# Sequence changes in a 63-residue minibinder against D-alanyl-D-alanine dipeptidase

The target was D-alanyl-D-alanine dipeptidase from Gloeobacterales. Every structure and every effect described here was computed by a structure prediction model, and no binding was measured.

Target sequence: MLATPVFAKDLDPLVEVTKLTPTIRLDMRYATPDNFLHRAVYSKPTCLLHKSVADRLALAQKRLAVQGYGLKLWDCYRPHAVQVEMWALVPDDRYVADPKKGSRHNRGAAVDLTLVDTQGQDLEMPTAFDDFTEKAARASKSAWTPQAQQHYEILNAAMSNEAFSPLPSEWWHYDAPAWERFAILDKPL

Starting binder sequence: DAEAERVLAEFEEAHAADDIERMRRLARRLERLLERGGLSEEIRAEIEKSFGALTVAEYMSRR

Co-folded model of the target and the binder:
């Protein structure tokens, strides 16, 4: 059987993170009602990322594991149709990126995540997921508890070492390098 | 409509004060104003934005 030629987009496809790196934990909040929308908007609790991004994340996980920690994902690739649905529920760019511009998550190159212990239990961090107050901003670090500062620094070092860029307003959000070059996608989960 | 603008201003005050119950009461008034019709597109958009803000505030209050 002859395979069809590989096209350029197939060189960096969306992949399931947990199939590549089974030790990464998932708590995909938009697949459950436990989010600011009060409803599930994902059809299933899967984390997709471009292969190149998933590879970087695997290295961050490996480094954390040596230190006695791990990653838990709250969000990854978000289909553009879901962005439209979220905007219909909360039409306010303070909380939901306007689908006309798209979200960084629609490109499969952004993650929302936290730090966990070896048992997969959440460690103290600055805020809960999707805390929309200034307390969630990285600039607020001096106001966090000493324990949250320490855990944040561990997370941030692991992500920065793999060239992820922090979003200033959200301590949990990281973008892969060159995330702007990835297209906004609408592949279903 | 001047009435809708006044209710929206009260809603913003309640939001700034984190007064969730007052936000709920004001949202119900805004809902009734939408049902009566005759509101400009701009005012309708502001009302929908207020409903979204209440949804988020309720999430934040449980955290």
């Amino acid at each position: 059987m002859l395979a069809t030629p590989v096209f350029a987009k197939d060189l960096d496809p969306l992949v399931e993170v947990t199939k590549l790196t089974p030790t990464i934990r998932l708590d995909m909040r938009y697949a459950t009602p436990d989010n600011f929308l009060h409803r599930a908007v994902y059809s299933k609790p899967t984390c997709l990322l471009h292969k190149s991004v998933a590879d970087r994340l695997a290295l961050a996980q490996k480094r954390l594991a040596v230190q006695g920690y791990g990653l838990k994902l709250w969000d990854c690739y978000r289909p553009h149709a879901v962005q439209v649905e979220m905007w219909a529920l909360v039409p306010d760019d303070r909380y939901v990126a306007d689908p006309k511009k798209g979200s960084r998550h629609n490109r499969g190159a952004a993650v929302d995540l936290t730090l966990v212990d070896t048992q997969g239990q959440d460690l103290e961090m600055p805020t809960a997921f999707d805390d929309f107050t200034e307390k969630a901003a990285r600039a607020s670090k001096s106001a966090w508890t000493p324990q949250a500062q320490q855990h944040y620094e561990i997370l941030n070092a692991a992500m920065s070492n793999e060239a992820f860029s922090p979003l200033p307003s959200e301590w949990w959000h990281y973008d892969a390098p060159a995330w702007e070059r990835f297209a906004i996608l609408d592949k279903p989960l | 409509d001047a009435e809708a603008e006044r209710v929206l201003a009260e809603f913003e005050e309640a939001h700034a004060a984190d007064d969730i119950e007052r936000m709920r009461r004001l949202a119900r008034r805004l809902e009734r104003l939408l049902e009566r019709g005759g509101l400009s597109e701009e005012i309708r958009a502001e009302i929908e934005k207020s409903f979204g803000a209440l949804t988020v505030a309720e999430y934040m209050s449980r955290r």

## 1. Glu48 to Arg, Glu58 to Arg and Tyr59 to Trp

The starting design served as the first template. All three changes fell on the binder's third helix. Glu48 lightly touched target Pro91, and Glu58 lightly touched target His38. Tyr59 lay against Asn35, Phe36 and Asp130, and its side chain hydrogen-bonded to the backbone of Phe129. The mutant outperformed the template in silico and replaced it. Trp59 reached Asp34 and Phe132 as well as the earlier residues, and its hydrogen bond moved to the backbone of Asp130. Arg58 now packed against His38, while Arg48 gained nothing visible. The larger aromatic surface of Trp probably helped, but the three changes were not separated.

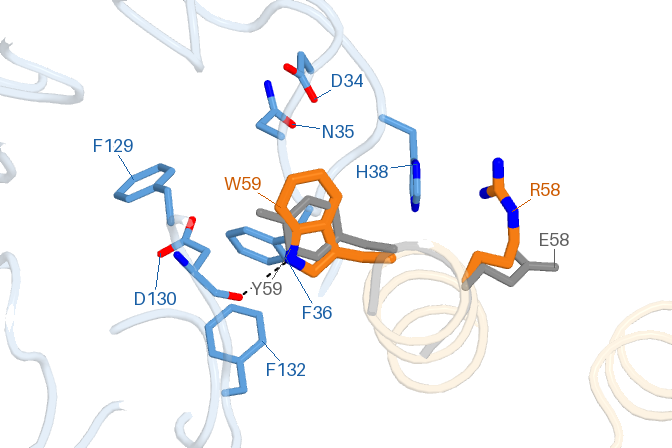
Close-up of Tyr59 to Trp and Glu58 to Arg, with old side chains gray, new ones orange and the target's residues blue, including Asn35, Phe36, His38 and Asp130. Here and below, any dashes link polar atoms that lie close in one sampled model; only those that persist from model to model count as bonds in the text.

## 2. Gly52 to Tyr and Val56 to Leu

Gly52, on the same helix, made slight contact with target Leu89 and Val90. Val56 packed against Tyr95 and Phe132. Predicted affinity was far lower with both changes, and the template was kept. The model did not place this mutant reliably, so no new contacts could be read. A bulky Tyr where Gly had been was probably hard to fit against the target, although the part played by Leu56 remained unknown.

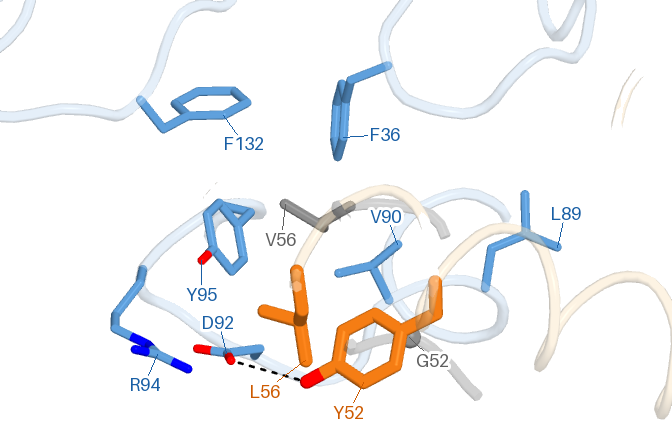
Close-up of Gly52 to Tyr and Val56 to Leu, with target residues including Leu89, Val90, Tyr95 and Phe132.

## 3. Lys49 to Arg and Arg63 to Met

Lys49 packed against target Asp92 from the third helix. Arg63, in the loop at the binder's end, only grazed Ala128. This mutant was predicted to destabilize the complex severely, and it was not carried forward. Its position on the target was too uncertain to show what Arg49 or Met63 did. The first change preserved the positive charge and the second removed one, but neither fact accounts clearly for so large a loss.

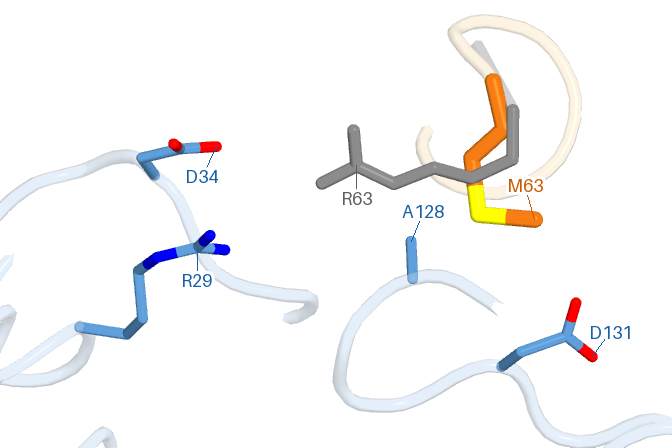
Close-up of Arg63 to Met, the mutant overlaid on the template's pose, with target residues including Arg29, Ala128 and Asp131.

## 4. Arg62 to Thr

Arg62 sat near the end of the third helix, where it made only a light contact with target His38 in this template. Shortening it to Thr left predicted affinity about the same, and the template was retained. Thr62 held no lasting contact with the target. Since Arg62 had contributed so little contact here, there was probably little to lose.

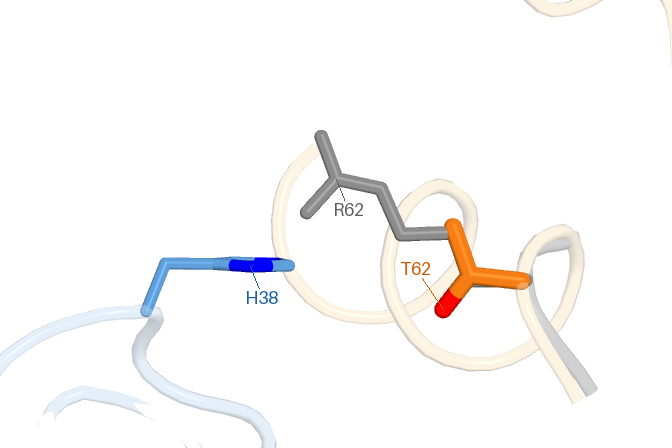
Close-up of Arg62 to Thr, with target residue His38.

## 5. Arg63 to Leu

The loop residue Arg63 was changed alone, again from slight contact with target Ala128. The Leu63 mutant was predicted to stabilize the complex relative to the template, and it became the new template. Leu63 packed against Asp131, and the unchanged Val56 gained contact with Val90. In the starting design, Arg63 had also lain near the target's Arg29, so removing a like charge may have helped.

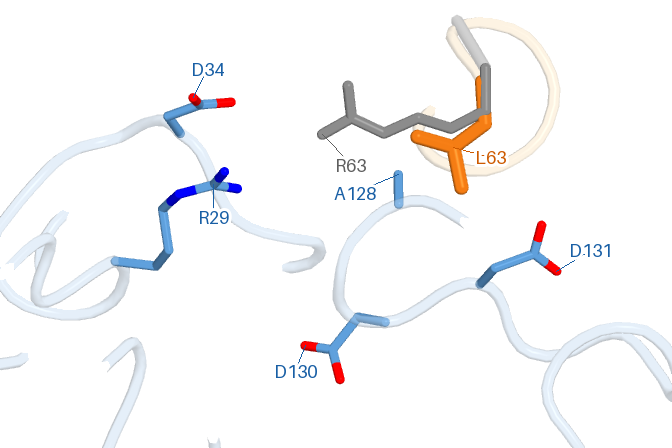
Close-up of Arg63 to Leu, with target residues including Arg29, Ala128 and Asp131.

## 6. Gly52 to Asp and Leu63 to Lys

Gly52 still lay lightly against target Leu89 and Val90, and Leu63 packed against Asp131. With both residues changed, the mutant underperformed the template in silico by a wide margin and was dropped. No dependable arrangement of the complex emerged. Asp52 would have brought a negative charge close to nonpolar Leu89 and Val90, a plausible cost, but the effect of Lys63 could not be told apart from it.

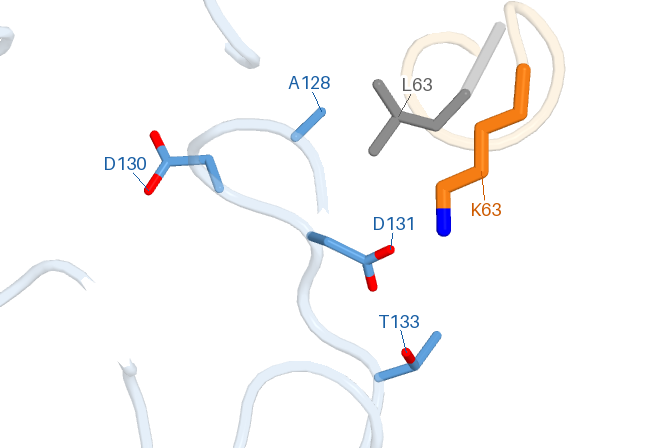
Close-up of Leu63 to Lys, the mutant overlaid on the template's pose, with target residues including Ala128, Asp130 and Asp131.

## 7. Lys49 to Phe, Arg58 to Leu and Leu63 to Phe

In the template, Lys49 made light contact with target Pro91 and Asp92, Arg58 packed against His38, and Leu63 packed against Asp131. Together the three changes gave a much lower predicted affinity, and the template stood. The mutant's pose was not trustworthy enough to yield contacts. Two positive charges were lost, one of them near acidic Asp92, which may have contributed; no single change could be blamed.

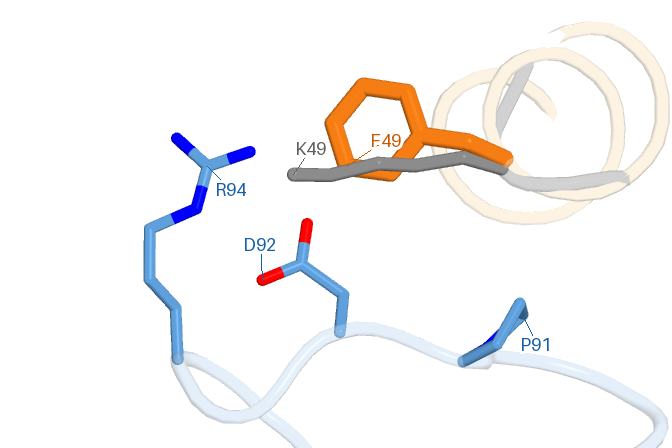
Close-up of Lys49 to Phe, the mutant overlaid on the template's pose, with target residues Pro91, Asp92 and Arg94.

## 8. Met60 to Gln and Leu63 to Gln

Met60, on the third helix, packed against target Asp131 and Phe132, while Leu63 covered Asp131 from the loop. Replacing both with Gln was predicted to destabilize the complex strongly, so the template did not change. The side chain of Gln60 formed a hydrogen bond to the backbone of Phe132, but Gln63 kept only a faint contact with Ala128. The new hydrogen bond apparently did not make up for the loss of two nonpolar side chains.

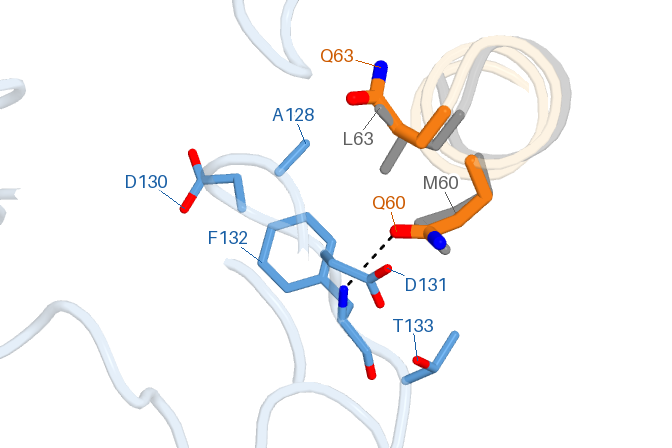
Close-up of Met60 to Gln and Leu63 to Gln, with target residues including Ala128, Asp131 and Phe132.

## 9. Arg48 to Glu and Val56 to Thr

Arg48 lightly touched target Pro91. Val56 packed into a group formed by Phe36, Val90, Tyr95 and Phe132. The double mutant fell far below the template in predicted affinity and was set aside, with no reliable contacts to examine. Thr is close to Val in size but more polar, which probably suited this largely nonpolar group less well. The return to Glu48 may also have mattered.

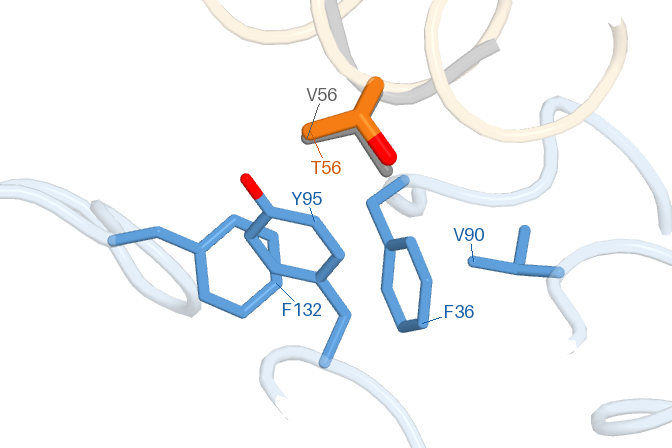
Close-up of Val56 to Thr, the mutant overlaid on the template's pose, with target residues Phe36, Val90, Tyr95 and Phe132.

## 10. Arg62 to Phe

In the current template, Arg62 formed a salt bridge with target Asp34, a stronger interaction than the light touch on His38 seen earlier. Changing it to Phe lowered predicted affinity greatly, and Arg62 stayed. The model found no convincing placement for the mutant. Phe carries no charge and cannot form that salt bridge, which is the likeliest reason for the loss.

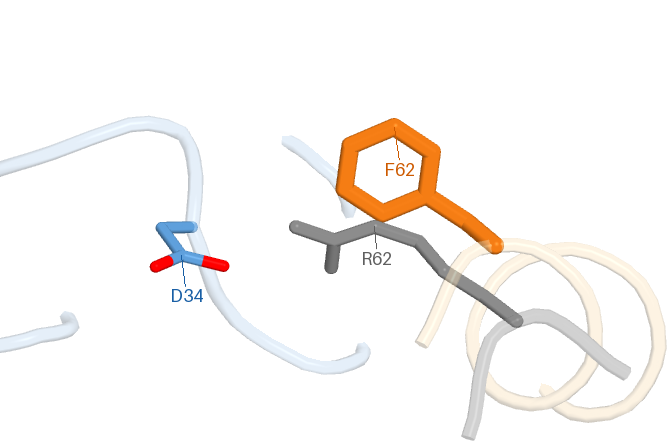
Close-up of Arg62 to Phe, the mutant overlaid on the template's pose, with target residue Asp34.

## 11. Thr55 to His, Val56 to Ala and Arg58 to Asn

Thr55 packed against target Leu37 and Val90, and its backbone hydrogen-bonded to His38. Val56 filled the space beside Phe36, Val90, Tyr95 and Phe132, and Arg58 packed against His38. The triple mutant performed far worse in silico than the template, which was retained. Its contacts could not be assigned with confidence. Ala56 would have offered less nonpolar surface than Val, a probable part of the cost, though all three changes touched the interface.

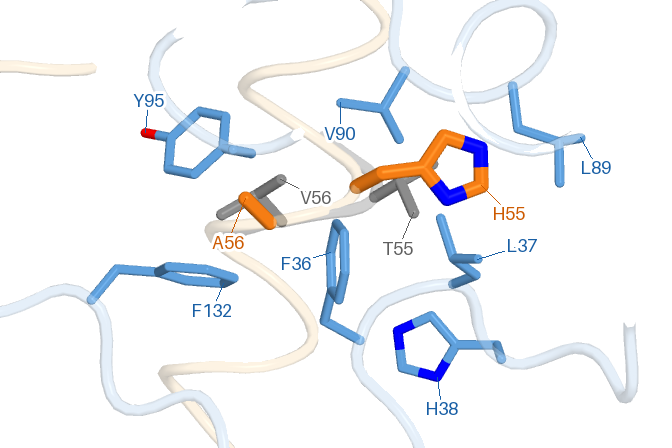
Close-up of Thr55 to His and Val56 to Ala, with target residues including Phe36, His38, Val90 and Phe132.

## 12. Val56 to Asp

Here Val56 was changed by itself, from the same packing against Phe36, Val90, Tyr95 and Phe132. Asp56 was predicted to destabilize the complex markedly, and Val56 was kept. The mutant had no well-defined pose. A negative charge was probably poorly accommodated among these mostly nonpolar side chains.

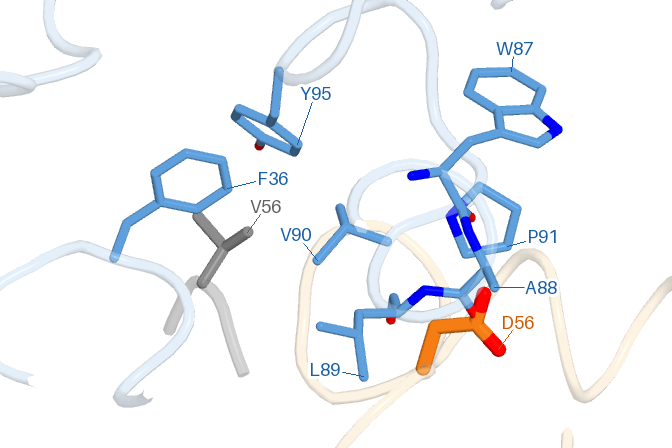
Close-up of Val56 to Asp, the mutant overlaid on the template's pose, with target residues including Phe36, Val90 and Tyr95.

## 13. Arg48 to Thr and Arg62 to Asn

Arg48 made its usual slight contact with target Pro91, and Arg62 its salt bridge with Asp34. Predicted affinity dropped heavily when both were replaced, and neither change was adopted. The mutant's binding position was left unresolved. Asn62 is polar but uncharged, so the loss of the salt bridge is a reasonable explanation, with any effect of Thr48 unseparated.

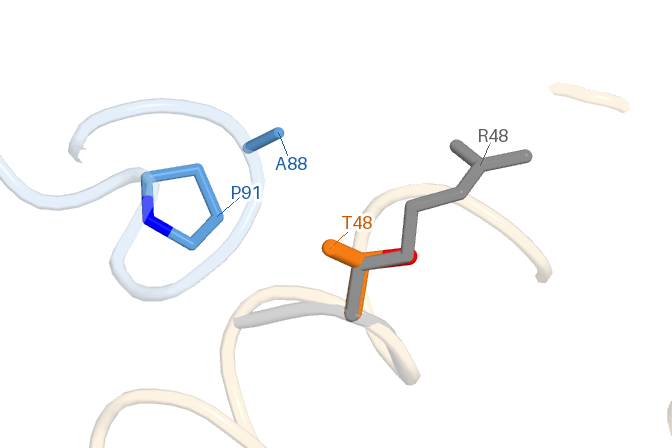
Close-up of Arg48 to Thr, the mutant overlaid on the template's pose, with target residues Ala88 and Pro91.

## 14. Lys49 to Leu and Arg62 to His

Lys49 touched target Pro91 and Asp92 lightly, and Arg62 was paired with Asp34. The mutant was far inferior to the template in silico, so both original residues remained. No contacts could be read with confidence. His is smaller than Arg and less reliably charged, and probably a weaker partner for Asp34; Leu49 also gave up a positive charge near Asp92.

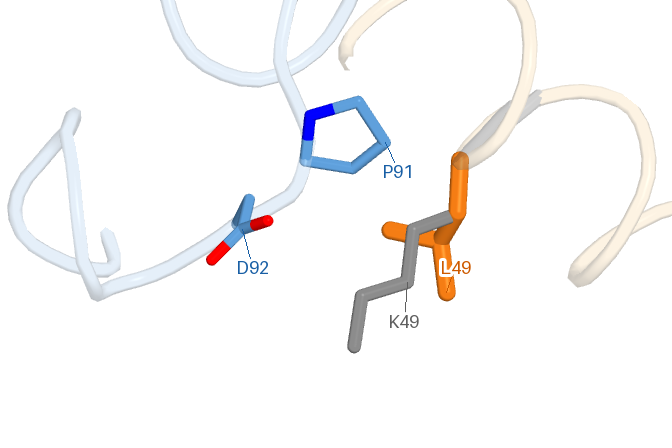
Close-up of Lys49 to Leu, the mutant overlaid on the template's pose, with target residues Pro91 and Asp92.

## 15. Val56 to Ile and Ser61 to Ala

Val56 packed against target Phe36, Val90, Tyr95 and Phe132, whereas Ser61, on the same helix, had no steady contact with the target. Predicted affinity was higher with the two changes, and the mutant became the template. Ile56 kept all four of Val's contacts, and Ala61 still touched nothing steadily. Trp59 gained His38, while Met60 lost Asp131. Ile's extra nonpolar surface may have helped, but Ala61 was never tested apart from it.

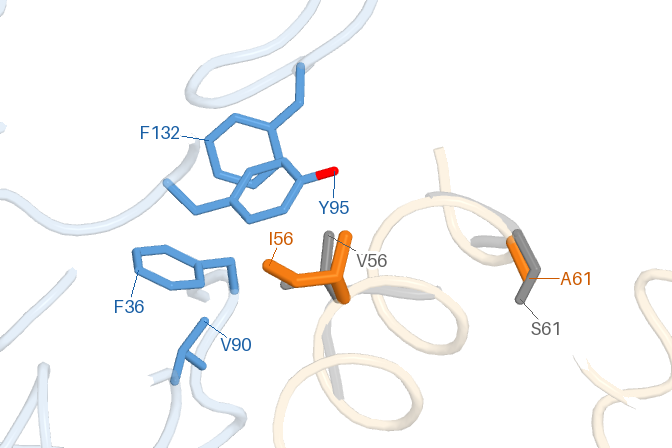
Close-up of Val56 to Ile and Ser61 to Ala, with target residues Phe36, Val90, Tyr95 and Phe132.

## 16. Phe51 to Trp

Phe51, on the third helix, only brushed target Leu89. Its replacement by Trp, tested alone, led to a far lower predicted affinity, and the template was kept. Trp51 made no steady contact with the target. The larger side chain may have fitted poorly, but so slight an original contact does not explain so large an effect.

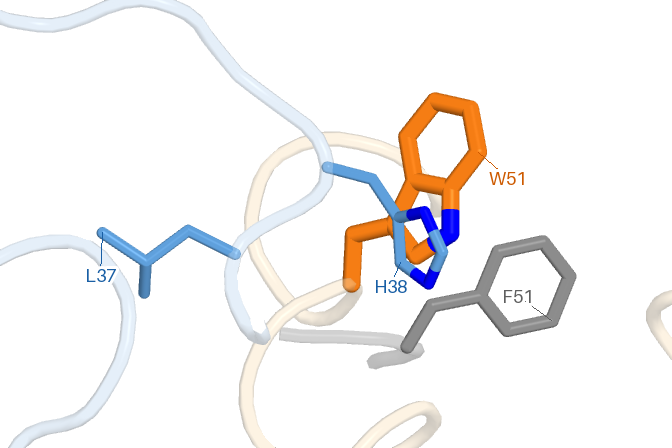
Close-up of Phe51 to Trp, the earlier binder overlaid on the mutant's pose, with target residues Leu37 and His38.

## The best design

The best design overall was the template from section 15, which carried Arg48, Ile56, Arg58, Trp59, Ala61 and Leu63. Its predicted affinity was far higher than that of the starting design.

Best binder sequence: DAEAERVLAEFEEAHAADDIERMRRLARRLERLLERGGLSEEIRAEIRKSFGALTIARWMARL

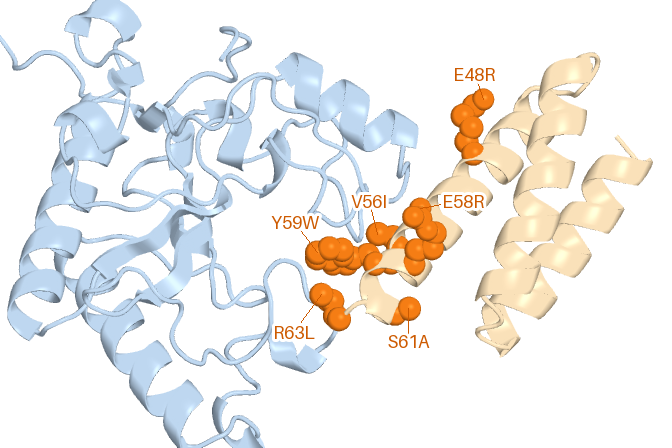
The whole final complex, with the target pale blue, the binder pale orange and the side chains that differ from the start shown as orange spheres.

## What this target wants from a binder

The predictions favored a third helix with a nonpolar residue at position 56, facing target Phe36, Val90, Tyr95 and Phe132. Val and Ile both served there. Asp failed on its own, and Thr, Ala and Leu failed only alongside other changes, so their own effects are less certain. Beside it, Trp59 offered a broad aromatic surface to the stretch from Asp34 to His38 and to Asp130 and Phe132. It was the only replacement for Tyr tried, and it arrived with two other changes.

Position 62 favored Arg once it was paired with target Asp34. Phe alone was strongly unfavorable, and Asn and His fared badly in combinations. Thr had been tolerated only in an earlier template, where Arg62 made little contact. Arg58, against His38, appeared useful but was never isolated.

At position 63, Leu was favored over Arg in a direct comparison. Lys, Phe, Gln and Met all appeared in poor combinations, so being nonpolar may not be enough. Met60 is best kept as a nonpolar partner for Phe132, with the caution that Gln60 was tested only together with Gln63.

Elsewhere, the predictions favored restraint. Phe51 should stay, as Trp was harmful by itself. Gly52 and Lys49 are also safer unchanged, although every replacement there came with another change. Above all, a design for this site should avoid placing charge among the nonpolar target residues around position 56, or giving up the positive charge that faces Asp34.